# Fitting a Minibinder to a Cyanobacterial Tetraphosphatase

A phenylalanine on a loop, with two glutamates just after it, marked this site on the asymmetrical bis(5'-nucleosyl)-tetraphosphatase of Cyanophyceae. Every structure and binding effect here was predicted by a model, and none should be taken as an experimental result.

The target: MLTDAAYGVIPILPLPPAQGSHLYLLIQHQKGHWAFPKGHKDEGESDLAAAQRELREETGLTDYQLLTLPGQPGPLTLQEAYTFIDPEGNAVAKTVTYYVALLPPQFPPPELQVQPEEVAAYRWCSYPEALEQISFEESRQLLRRCQAHLEQLWKLEKT

The starting binder, 65 residues long: MTDEEILAIAEKEIHQAYYAMEDDGGDIEIPGVPNEVAKEMMRAYGDKNRERLIELMKEYVPELL

Predicted starting complex, target first:
Amino acid sequence: MLTDAAYGVIPILPLPPAQGSHLYLLIQHQKGHWAFPKGHKDEGESDLAAAQRELREETGLTDYQLLTLPGQPGPLTLQEAYTFIDPEGNAVAKTVTYYVALLPPQFPPPELQVQPEEVAAYRWCSYPEALEQISFEESRQLLRRCQAHLEQLWKLEKT
Amino acid sequence: MTDEEILAIAEKEIHQAYYAMEDDGGDIEIPGVPNEVAKEMMRAYGDKNRERLIELMKEYVPELL
Repeated sequence: MLTDAAYGVIPILPLPPAQGSHLYLLIQHQKGHWAFPKGHKDEGESDLAAAQRELREETGLTDYQLLTLPGQPGPLTLQEAYTFIDPEGNAVAKTVTYYVALLPPQFPPPELQVQPEEVAAYRWCSYPEALEQISFEESRQLLRRCQAHLEQLWKLEKT
Repeated sequence: MTDEEILAIAEKEIHQAYYAMEDDGGDIEIPGVPNEVAKEMMRAYGDKNRERLIELMKEYVPELL
């Protein structure tokens, strides 16, 4: 079994109270699908450094704080995992580890300078909109787990 | 076959092809589907263009319907 690992960030924009709770950033890859920003590590890079570099390269975002949970020693991570068969017939176990970024509260949402070779579009989404927009079920389940942490931490109304 | 049944088949094919494509960095490949059609299906799926995706399934992938 071959292994592969990627690292990404779930970007979250808290909103002023009159404007709602928060928005998620989703990007449309040039290949058509919608997901959170992610990518592979460069040689010698830490997991967190890779996630932050990919976020910066794809979206230009650099001003944020990483979400931590009470009693936890470091930033919250959420992981999706799946297996597939590559074109050469090898079984591959893939994981993607996501950190969660809280941007400074802002309305309207910031305009991004996306990397046009990789990113076709972006959208700031409410939770229900992000559930509908995100392309694949494994990422949608990751989004649900992220939202559950926020609801507990911020005591939001459960859906 | 209903539109929703057609879309479910399309999503299954696209989802299976996506994992192989993302890891390898190559173009999307759907068995029995011309490469340019598979690319258009992925774009239609990502754009939530349900009518276009149904059209592509009916015209180019009728064997799955």

The binder met that residue, Phe136, and its surroundings through two helices and their adjoining loops. Each round made swaps in the template, the best design up to that point.

## Round 1

Histidine in place of Asp23, with alanine in place of Asp47, was predicted to impair binding. Asp23 had rested on target Phe84, and Asp47 had hydrogen-bonded to target Gln28. The variant could not be placed reliably, leaving the cause unclear.

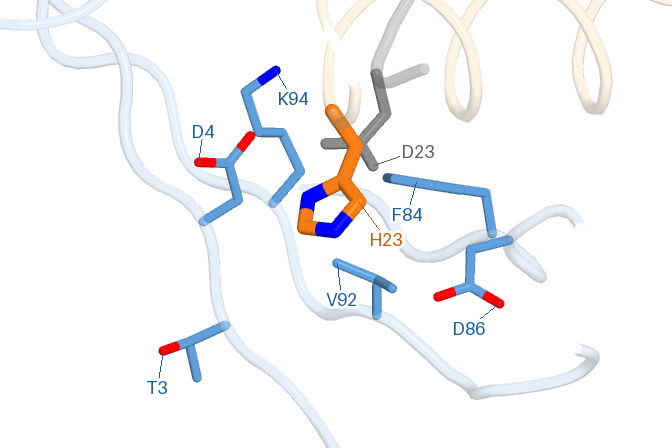
Histidine (orange) in place of Asp23 (gray), with target residues including Asp4 and Phe84 in blue. Here and below, any dashes link polar atoms that lie close in one sampled model; some don't hold up in repeat predictions, and the text doesn't count them.

## Round 2

Asparagine in place of His15 and arginine in place of Gly46 gave a predicted loss. His15 had hydrogen-bonded to target Glu138, and the Gly46 backbone to target Trp34. Arginine may have crowded that close approach, but no dependable structure emerged.

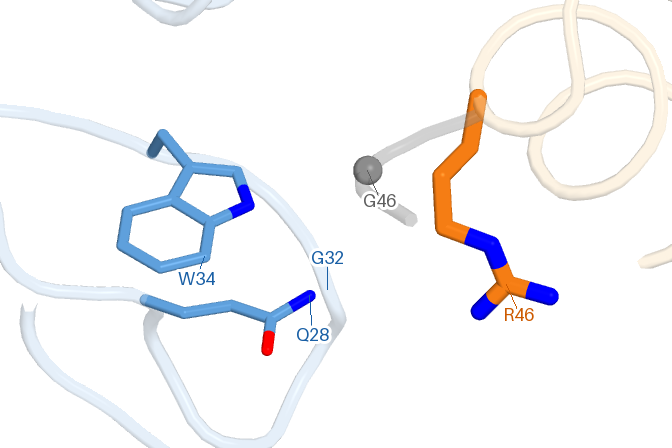
Arginine in place of Gly46, with target Gln28, Gly32 and Trp34.

## Round 3

Asparagine in place of Arg43, on the second helix, was inferior by the score. Arginine had hydrogen-bonded to the backbone of target Gln30. Asparagine was perhaps too short, though the variant's position was uncertain.

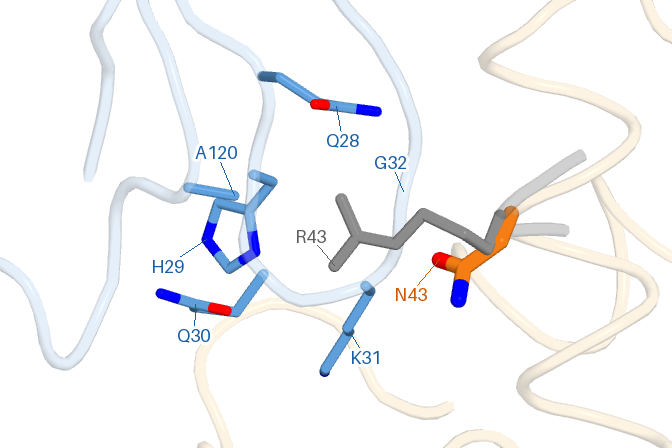
Asparagine in place of Arg43, with target Gln28 through Gly32.

## Round 4

Leucine in place of Ile14 and glutamate in place of Tyr19, both on the first helix, were predicted to boost binding greatly. Glu19 gave up tyrosine's hydrogen bond to target Glu138 but still lay against target Tyr82 and Phe84, adding a hydrogen bond to Tyr82 and a salt bridge to target Lys94. Leu14 only grazed target Phe136, which binder Glu11 now engaged. Charge pairing plausibly helped, although neither swap was tested alone. This became the template.

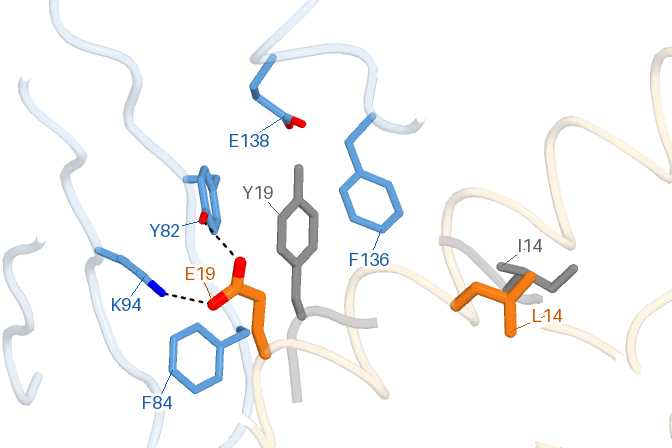
Glutamate in place of Tyr19 and leucine in place of Ile14, with target Tyr82, Lys94 and Phe136.

## Round 5

Glutamine in place of Glu22, in the binder's loop, was predicted to diminish binding. Glutamate had formed salt bridges with target Lys38 and Lys94, whereas glutamine made no lasting contact. Their similar size suggested that the charge mattered.

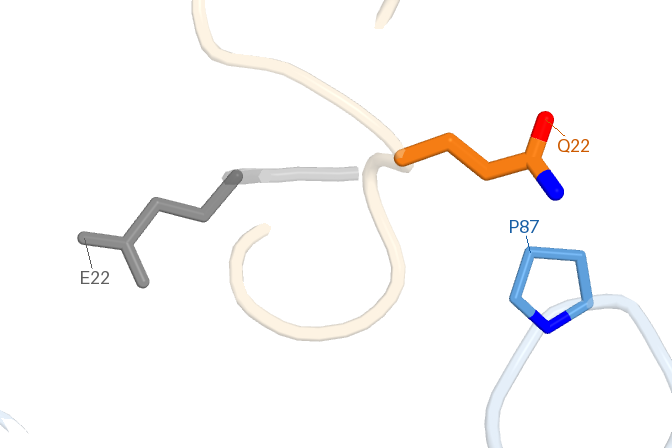
Glutamine in place of Glu22, with target Pro87 and the old binder overlaid on the new pose.

## Round 6

Proline in place of Glu11, with glycine in place of Asp23, brought a large predicted loss. Glu11's salt bridge to target Arg140 and hydrogen bond to the target's Glu137 backbone vanished, as did Asp23's hydrogen bond to target His40. Proline may also have strained the helix.

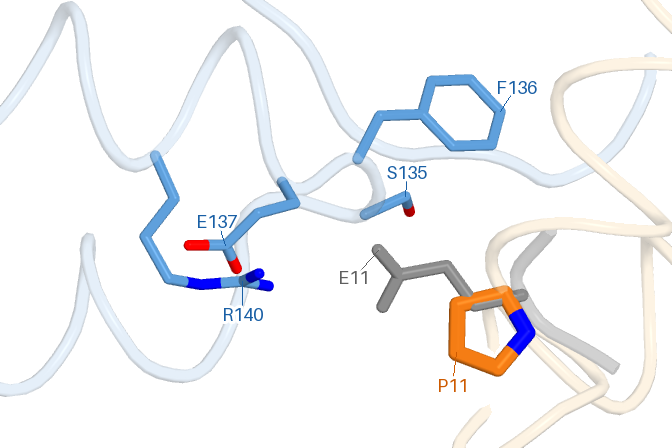
Proline in place of Glu11, with target Phe136, Glu137 and Arg140.

## Round 7

Methionine in place of His15 was predicted to destabilize the complex. It preserved the packing against target Tyr82 and Phe136 but touched target Glu138 without histidine's hydrogen bond. Filling the space was apparently not enough.

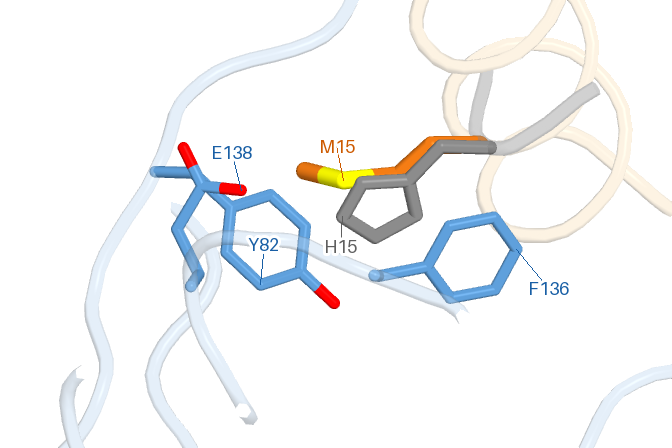
Methionine in place of His15, with target Tyr82, Phe136 and Glu138.

## Round 8

Tryptophan in place of Leu14, again with methionine in place of His15, was far inferior by the score. Tryptophan found no stable partner, Met15 retained only target Phe136, and binder Gln16 lost target Phe84 and Ile85. Compared with methionine alone, the bulky ring seemed to add harm.

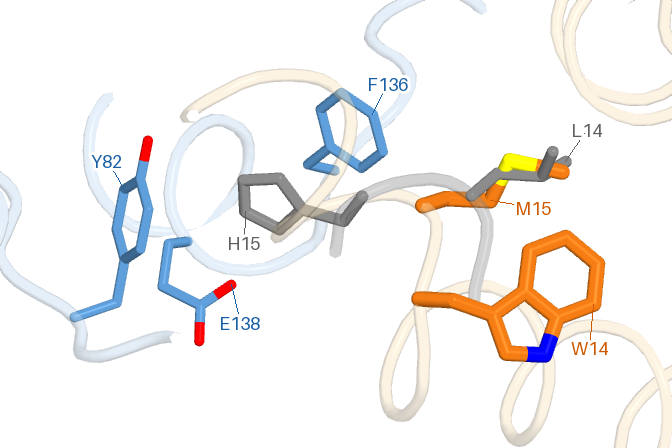
Methionine in place of His15 and tryptophan in place of Leu14, with target Tyr82, Phe136 and Glu138.

## Round 9

Isoleucine in place of Gln16 and leucine in place of Gly26 were predicted to impair binding severely. Isoleucine still met target Phe84, but its nonpolar side chain could not reproduce glutamine's hydrogen bond to the target's Ile85 backbone. Leu26 kept its backbone bond to target Lys31, making position 16 the likelier, though unproven, cause.

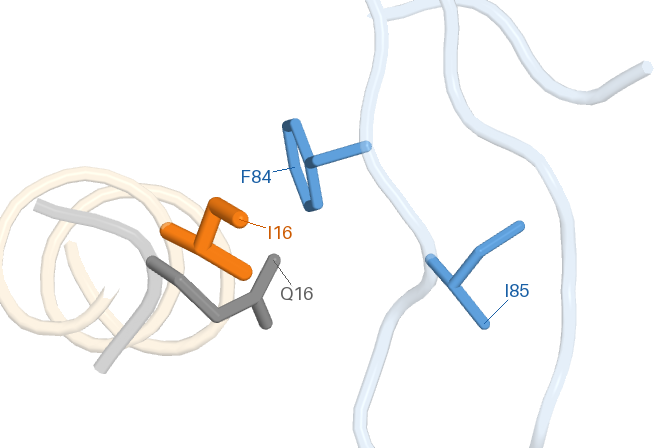
Isoleucine in place of Gln16, with target Phe84 and Ile85.

## Round 10

Valine in place of Ala20, with asparagine in place of Glu22, produced a predicted loss. Valine settled against target Pro87, but neutral asparagine forfeited both lysine salt bridges, probably the greater effect.

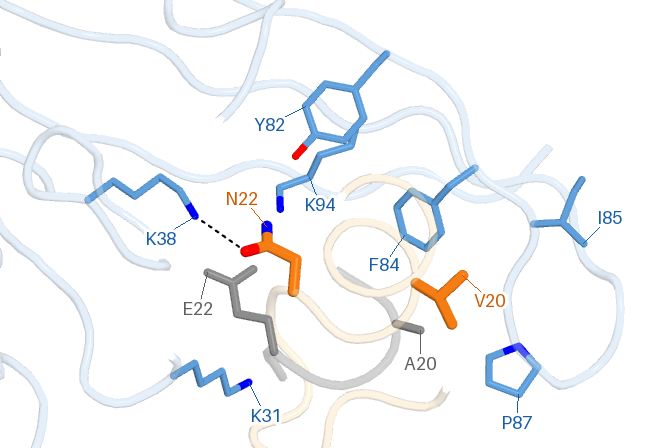
Asparagine in place of Glu22 and valine in place of Ala20, with target Lys38, Pro87 and Lys94.

## Round 11

Arginine in place of Glu22 and leucine in place of Arg43 were predicted to destabilize the complex markedly. The binder shifted: Arg22 paired with target Glu138, Leu43 met target Gln28, and binder Glu11 lost target Phe136. Repulsion between arginine and the target's lysines may have driven the move.

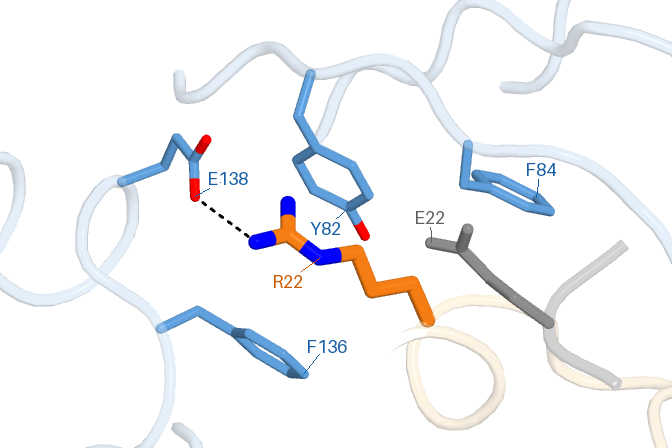
Arginine in place of Glu22, with target Tyr82, Phe136 and Glu138 and the old binder overlaid on the new pose.

## Round 12

With arginine in place of Leu14 and serine in place of Ala20, the predicted loss was large. Both original residues had merely brushed the target, and the variant had no trustworthy placement, so contacts offered no explanation.

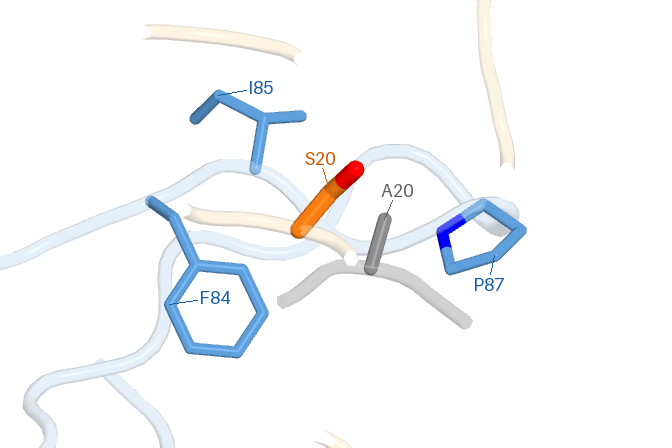
Serine in place of Ala20, with target Phe84, Ile85 and Pro87.

## Round 13

Aspartate in place of Gly25 and tyrosine in place of Gly26 were predicted to improve binding. Gly26 had made a backbone hydrogen bond to target Lys31; tyrosine instead leaned on target Gln30 and bonded to the target's Glu117 backbone. Binder Met21 and Asp24 gained backbone bonds to Lys31. Replacing two flexible glycines may have steadied the loop, despite Asp25 lying near the like-charged target Glu118. Both swaps entered the template.

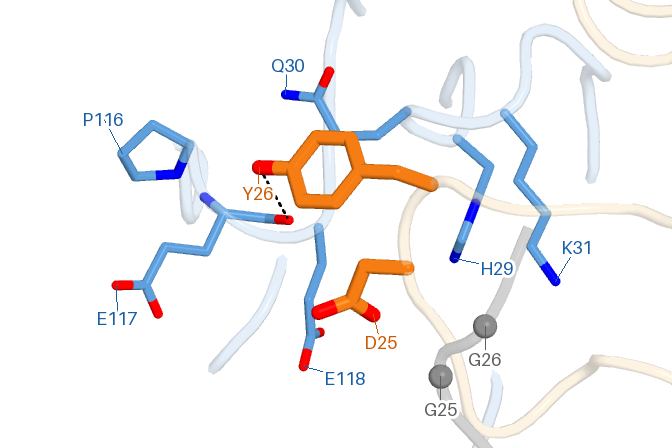
Tyrosine in place of Gly26 and aspartate in place of Gly25, with target Gln30, Glu117 and Glu118 and the old binder overlaid on the new pose.

## Round 14

Lysine in place of His15, with tyrosine in place of Glu19, was predicted to diminish binding sharply. Both new residues bonded to target Glu138, but the salt bridge to target Lys94 disappeared and binder Glu11 left target Phe136. Those losses presumably outweighed lysine's new salt bridge.

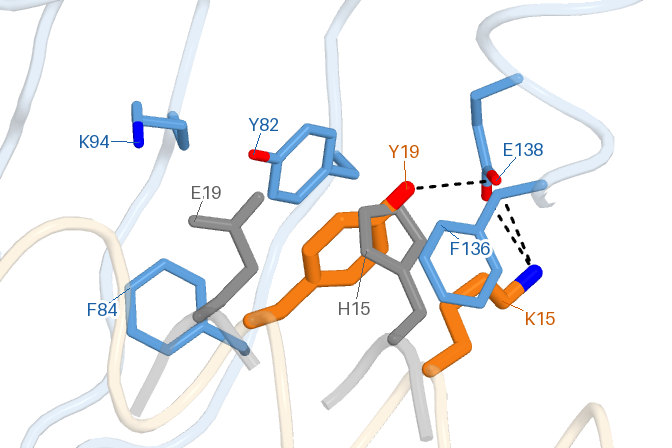
Tyrosine in place of Glu19 and lysine in place of His15, with target Lys94 and Glu138.

## Round 15

Tyrosine in place of both His15 and Arg43 was much inferior by the score. The hydrogen bonds to target Glu138 and Gln30 survived, yet position 15 lost target Tyr82, and binder Glu11 lost target Phe136 and Glu137. The larger rings possibly disturbed the fit.

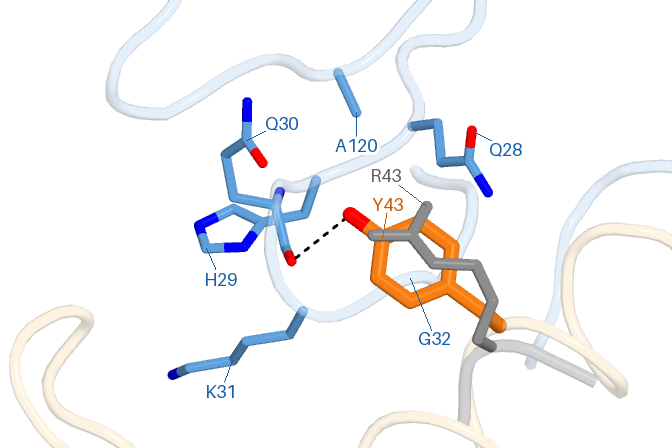
Tyrosine in place of Arg43, with target Gln28 through Gly32.

## Round 16

Leucine in place of Tyr45, on the second helix, yielded a predicted gain and was carried forward. Tyrosine had packed against target Ser135 and hydrogen-bonded to its backbone; leucine only skimmed it. However, binder Met42 now reached target Phe136, so the smaller side chain may have let a neighbor fit better.

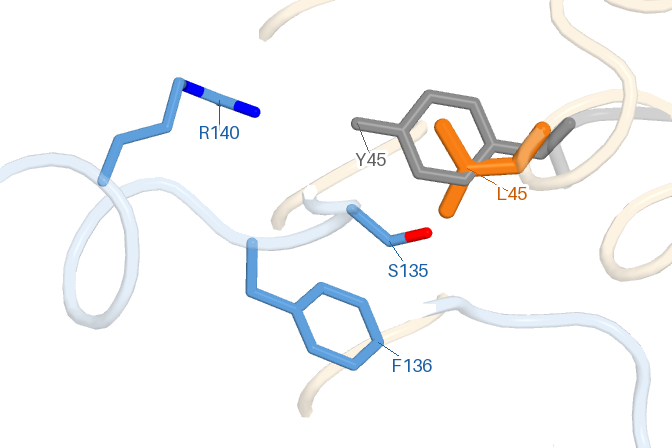
Leucine in place of Tyr45, with target Ser135, Phe136 and Arg140.

## Round 17

Glutamate in place of Asp27 and threonine in place of Leu45 were predicted to impair binding greatly. Binder positions 21 and 27 lost their backbone bonds to target Lys31, and binder Glu22 lost both salt bridges, suggesting a disturbed loop. Threonine grazed only target Ser135. The two effects could not be separated.

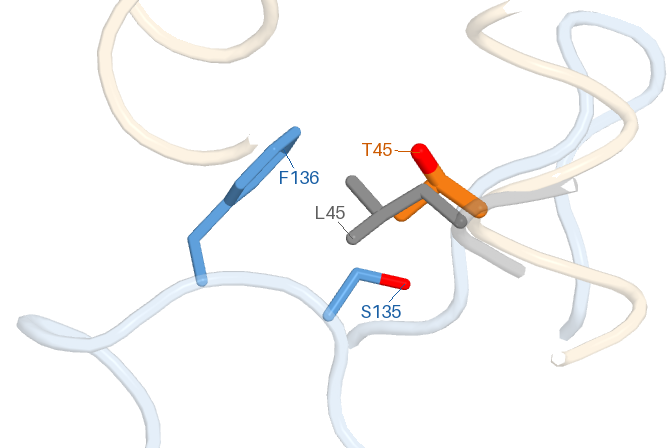
Threonine in place of Leu45, with target Ser135 and Phe136.

## What the predictions favored

The best design came from round 16 and was far superior to the start by the score.

Its sequence: MTDEEILAIAEKELHQAYEAMEDDDYDIEIPGVPNEVAKEMMRALGDKNRERLIELMKEYVPELL

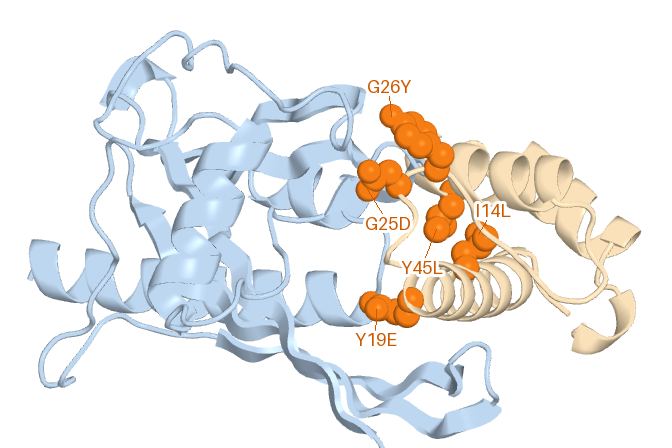
The final complex, with the target pale blue, the binder pale orange and side chains that differ from the start as orange spheres.

The predictions favored a first helix that combined packing on the target's Tyr82, Phe84 and Phe136 with polar bonds. Binder Glu11 paired with target Arg140, His15 with target Glu138, and Gln16 with the target's Ile85 backbone. Glutamates at binder positions 19 and 22 suited the target's Lys94, with Glu22 also reaching target Lys38.

Elsewhere, the preferred binder held target Lys31 through backbone hydrogen bonds and carried Asp25 with Tyr26 in its loop. Its second helix offered a long arginine at 43 and leucine at 45, with Met42 against target Phe136.

The swaps to avoid, by these predictions, were those that neutralized or reversed Glu22, removed His15's hydrogen bond, or shortened Arg43. Proline at 11, tryptophan or arginine at 14, and isoleucine at 16 also fared poorly, though each was tried only alongside another swap.